# A nanobody against an EnvC family protein

The target was a murein hydrolase activator EnvC family protein from an unclassified Frigoribacterium, possibly a single domain of it.

Target sequence: MWAWPVASPHPVVRPFVGPPNPWSPGHRGIDVGTTEGSVVTAPDDGVVHFAGVVVDRPVLSIAHSGGVLSSFEPVVADVSKGDVVTRGQTVGVLVPGHCSDRPCLHVGARIDGEYVSPLLFLGGMEPSVLLPTRPR

Starting nanobody, numbered sequentially along its chain: QVQLAETGGGLVQPGGARTLSCAASESVSSLLRIGWYRQAPGKPRELVAEIFRIGLTIYGDSLKGRFTISRDNAANTVNLQMNNLAPEDTALYYCNAMARSGGGFQTYWGQGTQVTVSS

All structures here were computed, so take every effect on binding as a prediction, not a measurement.

## CDR2 and the CDR3 loop

We begin with L56Y, I58V, G103R and G104D. In the binder, Leu56 touched target Pro58, Ile58 touched target Val95 and Pro96, Gly103 hydrogen-bonded to target Thr90, and Gly104 grazed it. This candidate was predicted to bind better and became the baseline. Tyr56 also reached target Val76 and Val95, while Arg103 added hydrogen bonds to target Thr86 and the Arg87 backbone and lay against Gln89. Either extension could have helped.

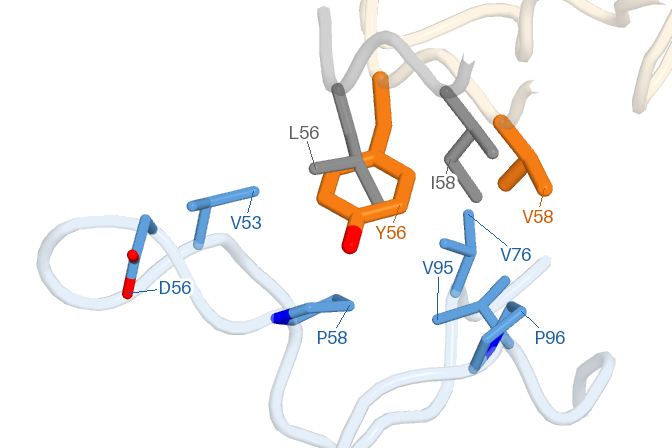
L56Y and I58V near target Pro58, Val76, Val95 and Pro96, with old side chains gray, new ones orange and target residues blue. The close-ups each come from a single predicted structure, whose polar contacts are dashed; only those that persist from model to model count as bonds in the text.

Next came R100G and R103L. Binder Arg100 had a salt bridge to target Asp78, and both arginines hydrogen-bonded to target Thr90. Predicted binding deteriorated sharply, and no reliable complex emerged. Neither glycine nor leucine offers a charge or side-chain hydrogen bonds, which probably mattered.

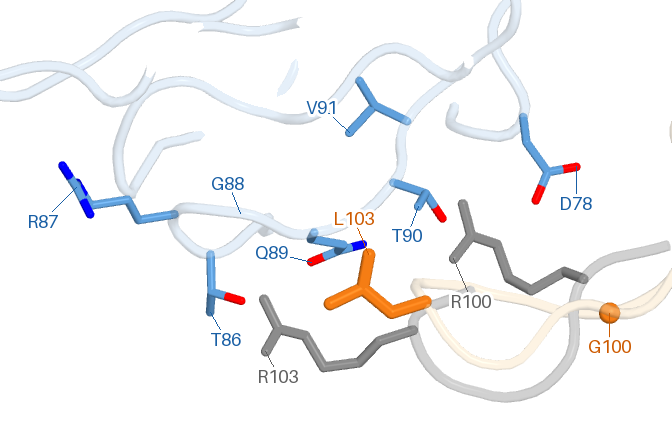
R103L and R100G, overlaid on the earlier pose, near target Asp78 and Thr86 through Val91.

Another candidate combined L32I, R53Y, I54V and F105L. Binder Leu32 and Arg53 met target Asp78, Ile54 touched target Val76, and Phe105 covered target Val39, Asp78, Thr90, Gly92 and Val93. The computed verdict was severe impairment. With no dependable pose, the loss could not be traced to any one change.

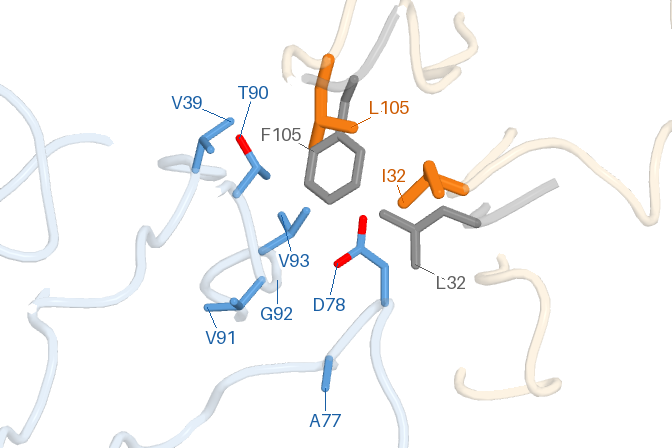
F105L and L32I near target Val39, Asp78, Thr90 and Val93.

L32P and Y56P replaced the binder's leucine beside target Asp78 and its tyrosine over target Pro58, Val76 and Val95. The modelled association was far weaker, with no trustworthy placement. Proline restricts the backbone and lacks an amide hydrogen, so either loop may have been distorted.

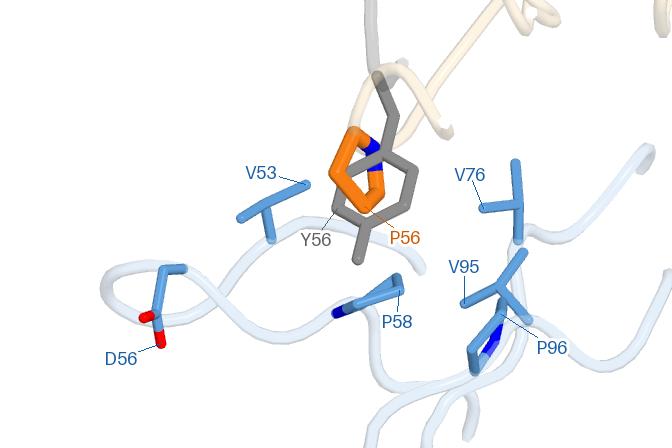
Y56P, overlaid on the earlier pose, near target Pro58, Val76 and Val95.

## Around target Asp78

R100Q and D104Q altered the binder arginine linking target Asp78 and Thr90, and the aspartate that skimmed Thr90. The complex was likely much looser than the baseline's. Gln100 only brushed Asp78, while Gln104 stayed as marginal as before, making the lost arginine the more plausible cause.

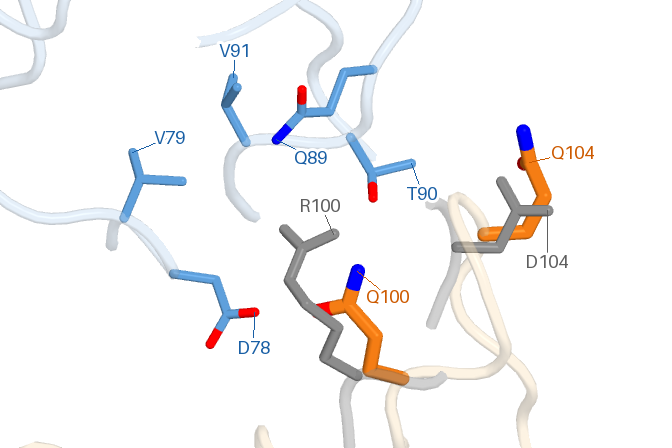
R100Q and D104Q near target Asp78, Gln89 and Thr90.

F52Y and R100N changed that same arginine along with binder Phe52, which rested on target Val76 and Val95. This candidate was expected to be much less able to bind. Tyr52 added target Val93 and Asn100 hydrogen-bonded to Asp78, but the salt bridge vanished, as did binder Arg103's bonds to target Thr86 and Arg87. A neutral amide seemed a poor substitute for the charge.

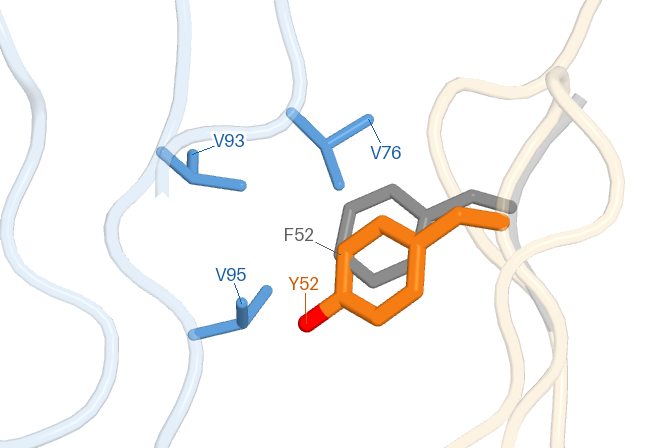
F52Y near target Val76, Val93 and Val95.

Then came L32F and F105Y. Binder Leu32 touched only target Asp78, and Phe105 lay across the neighboring surface around target Gly92. Predicted binding improved, and both changes entered the baseline. Phe32 spread over target Val76, Ala77, Asp78 and Val93, while Tyr105 hydrogen-bonded to Asp78 and the Gly92 backbone. These gains apparently outweighed losing binder Arg53's salt bridge to Asp78.

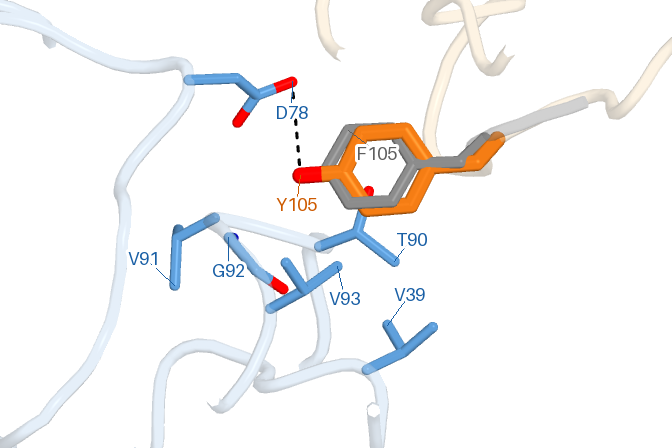
F105Y near target Val39, Asp78, Gly92 and Val93.

## The valine patch and the Thr90 edge

Y56M and Y105N replaced the binder tyrosines over target Pro58, Val76 and Val95 and beside target Asp78 and Gly92. The computed verdict was a large impairment. Met56 retained only Pro58, and Asn105 only a hydrogen bond to Asp78. Reduced nonpolar coverage at both sites was a likely reason.

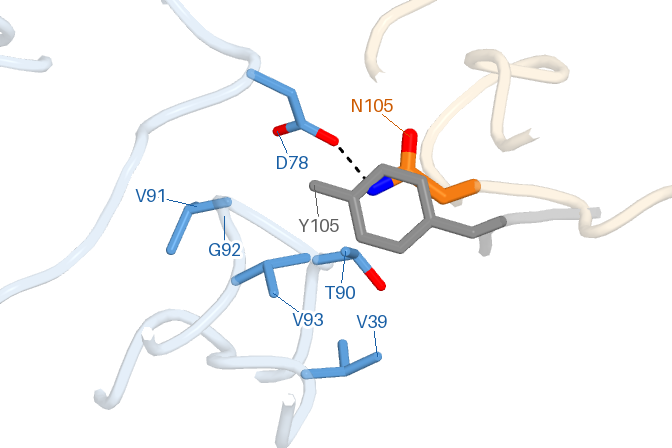
Y105N near target Val39, Asp78, Thr90 and Gly92.

Y56L and R103K returned binder Tyr56, on the valine patch, to leucine and shortened the arginine lying along target Thr86, Arg87, Gln89 and Thr90. Modelled binding was far weaker. Leu56 missed the valines, and Lys103 kept only its backbone bonds to Thr90. Preserving charge and hydrophobicity seemed insufficient without the reach.

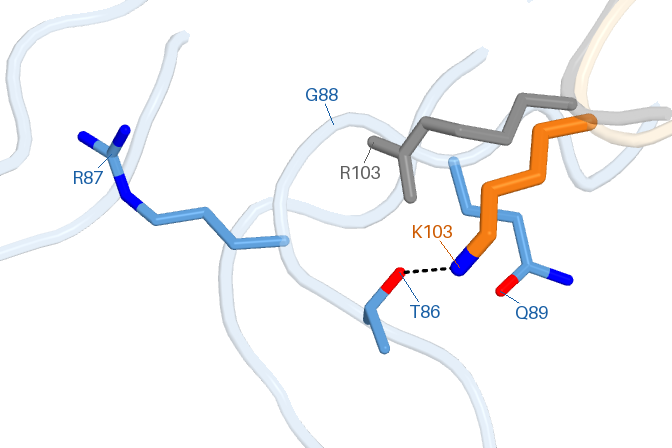
R103K near target Thr86, Arg87, Gly88 and Gln89.

I54P and V58D changed binder Ile54, against target Val76, and binder Val58, against target Val95 and Pro96. The complex was likely much looser. Pro54 still touched Val76, but the binder's Asp58 lost Val95, and its Arg103 let go of target Arg87 and Gln89. A carboxylate probably suited this nonpolar surface poorly, though the proline may also have strained the loop.

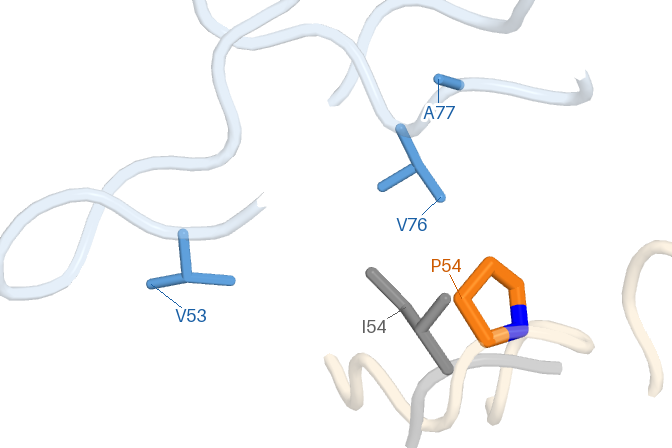
I54P near target Val53, Val76 and Ala77.

R100Q, R103H, D104R and Y105N rewrote the stretch of binder CDR3 that held target Asp78, Thr90 and their neighbors. This candidate was expected to bind far less well. The pose shifted, Gln100 scarcely reached Asp78, and the other replacements found no stable partners. New bonds to Asp78 from binder Arg53 and Ser101 apparently could not compensate.

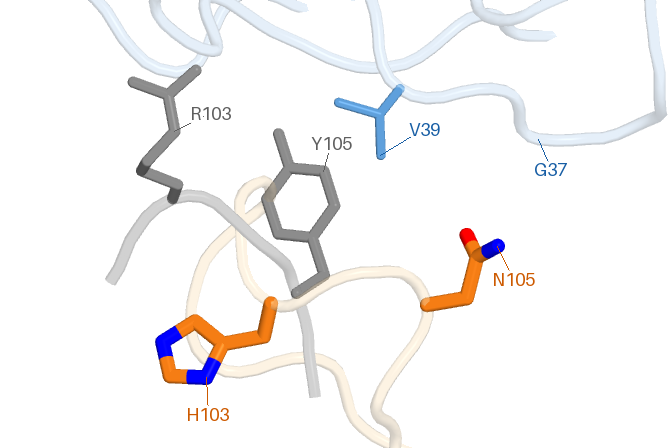
Y105N and R103H near target Gly37 and Val39, with the earlier binder overlaid on the new pose.

F32Q and I54R replaced the binder's ring over target Val76, Ala77, Asp78 and Val93, and its isoleucine beside Val76. Predicted binding fell steeply. Gln32 touched Val93 and hydrogen-bonded to the Val76 backbone, while Arg54 left Val76 for a bond to target Ser80. Trading nonpolar packing for exposed hydrogen bonds was probably a poor exchange, since water competes for them.

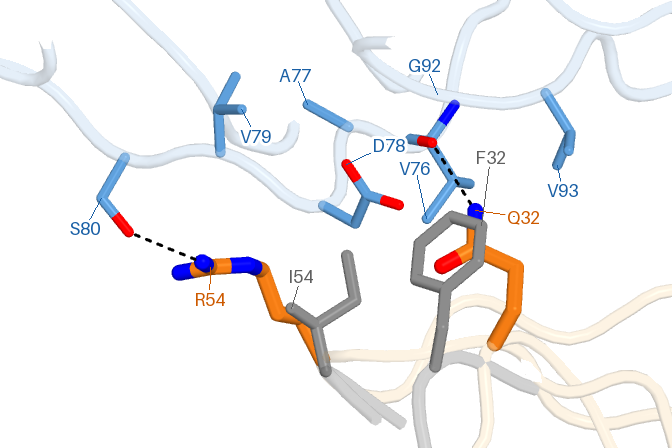
F32Q and I54R near target Val76, Asp78, Ser80 and Val93.

F32K, Y56I, V58L and R100Y changed three binder residues covering the target's valines and prolines, plus the arginine paired with target Asp78. The computed verdict was severe impairment, with no credible pose. Losing the baseline's rings at 32 and 56 and its salt bridge at 100 could all have contributed.

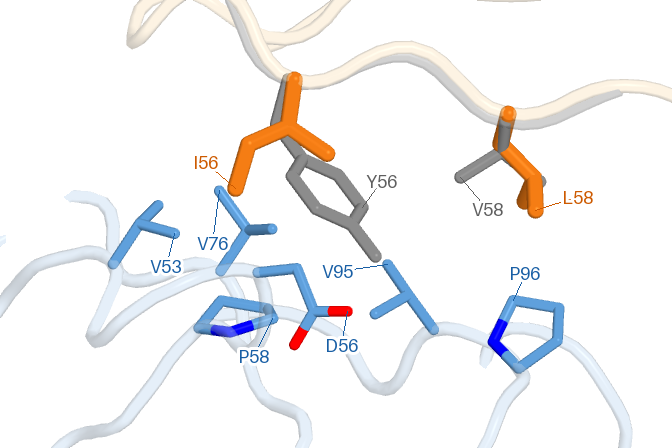
Y56I and V58L, overlaid on the earlier pose, near target Pro58, Val76, Val95 and Pro96.

In F52L, I54P, Y56R and Y105I, the first three binder positions all touched target Val76, and Tyr105 hydrogen-bonded to target Asp78 and Gly92. The modelled association was far weaker, and no convincing arrangement appeared. Stripping CDR2 of its rings while adding a proline and a charge may have spoiled its fit to the valines.

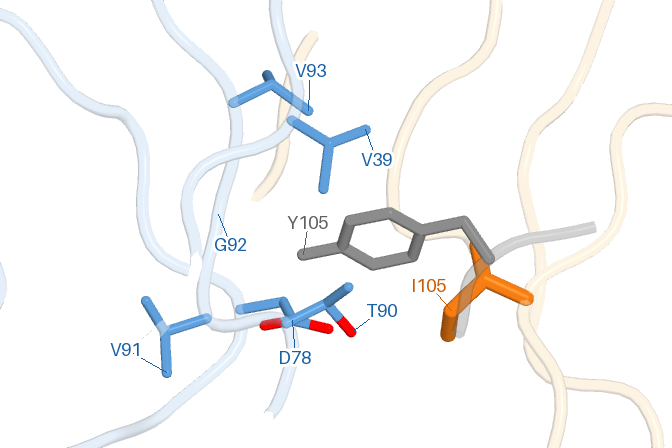
Y105I, overlaid on the earlier pose, near target Val39, Asp78 and Gly92.

## Asp78 and its neighbors

I34M and Y105L paired binder Ile34, which had no stable target contact, with the tyrosine bonded to target Asp78 and Gly92. The complex was likely tighter, and this candidate became the baseline. Met34 made no steady contact either, and Leu105 merely rested on target Asp78 and Thr90, so these contacts did not explain the gain. Repacking may have helped: binder Arg53 regained its salt bridge to Asp78, and binder Met98 reached target Val93. Leucine at 105 had also appeared in an earlier, much weaker candidate, whose other changes now looked more suspect.

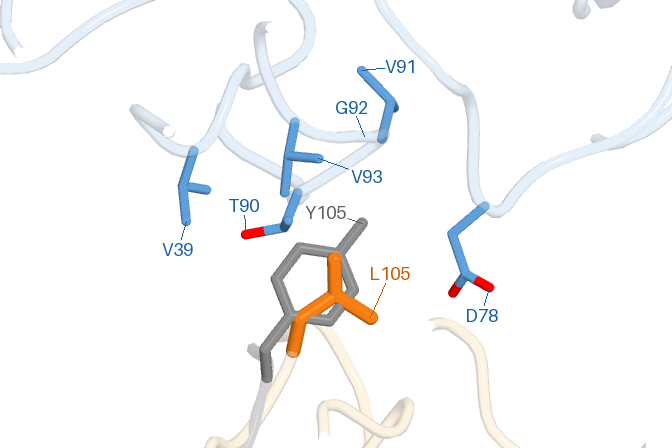
Y105L near target Val39, Asp78, Thr90 and Gly92.

F52Y, R53I, R103K and L105F changed binder Phe52 on the valine patch, Arg53 and Leu105 at target Asp78, and Arg103 along target Thr86 to Thr90. This candidate was expected to bind less well. Tyr52 and Phe105 touched more of the target, but Ile53 lost the salt bridge, and Lys103 kept Thr86 and Thr90 while missing Arg87 and Gln89. Broader packing apparently did not repay those losses.

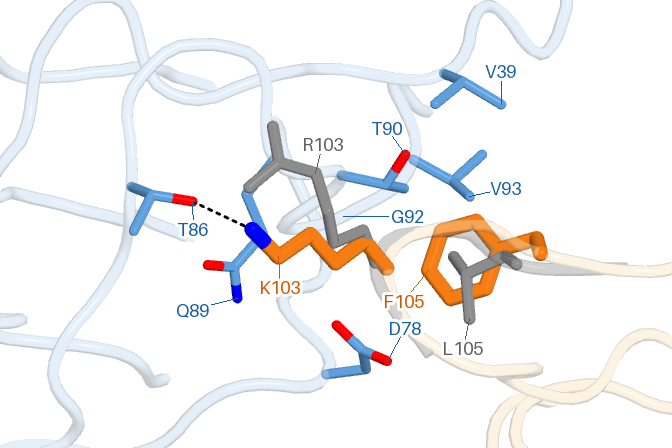
L105F and R103K near target Asp78, Thr86, Gln89, Thr90 and Val93.

R53W and R100Q replaced both binder arginines that formed salt bridges with target Asp78. Predicted binding deteriorated. Trp53 lay against Asp78 and hydrogen-bonded to the target's Ala77 backbone, and Gln100 hydrogen-bonded to Asp78, but binder Arg103 lost some of its hold. Neutral partners again seemed to serve the aspartate less well.

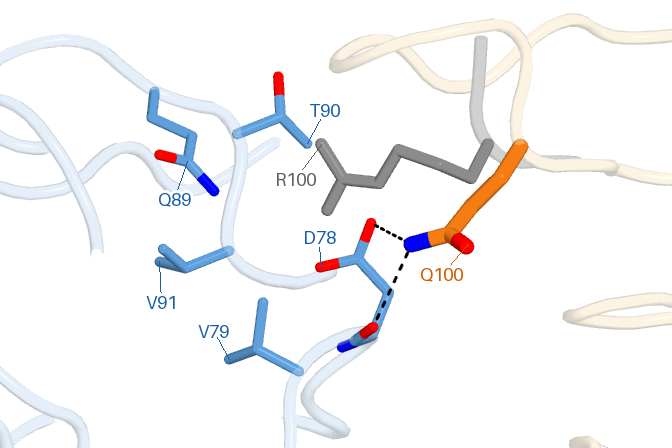
R100Q near target Asp78, Val79 and Thr90.

## The whole interface

The best design came from the I34M and Y105L candidate and carried L32F, I34M, L56Y, I58V, G103R, G104D and F105L relative to the start. It was predicted to bind far better than the starting nanobody, with a confidently modelled interface.

Final sequence: QVQLAETGGGLVQPGGARTLSCAASESVSSLFRMGWYRQAPGKPRELVAEIFRIGYTVYGDSLKGRFTISRDNAANTVNLQMNNLAPEDTALYYCNAMARSGRDLQTYWGQGTQVTVSS

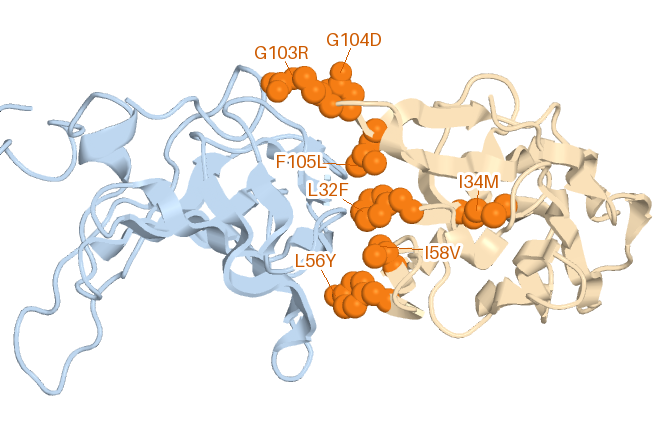
The final complex, with the target pale blue, the binder pale orange and side chains that differ from the start as orange spheres.

So what did this target want? Changes always came in groups, so each preference is an inference. The predictions favored nonpolar coverage of target Pro58, Val76, Val93, Val95 and Pro96, supplied by aromatic rings at binder positions 32, 52 and 56 and by binder Ile54, Val58 and Met98.

On the polar side, they favored binder Arg100, supported by Arg53, against target Asp78. They also favored binder Arg103, whose side chain reached target Thr86, Arg87 and Gln89 while its backbone paired with Thr90. Binder Asp104 hydrogen-bonded to Thr90 in the final model. Position 105 accommodated phenylalanine, tyrosine or leucine, with leucine alongside Met34 in the best design.

The predictions argued against replacing Arg100 or Arg103, even with lysine at 103, and against asparagine at 105. They also disfavored prolines at the CDR1 and CDR2 contact positions, and charged or strongly polar side chains over the target's valine patch.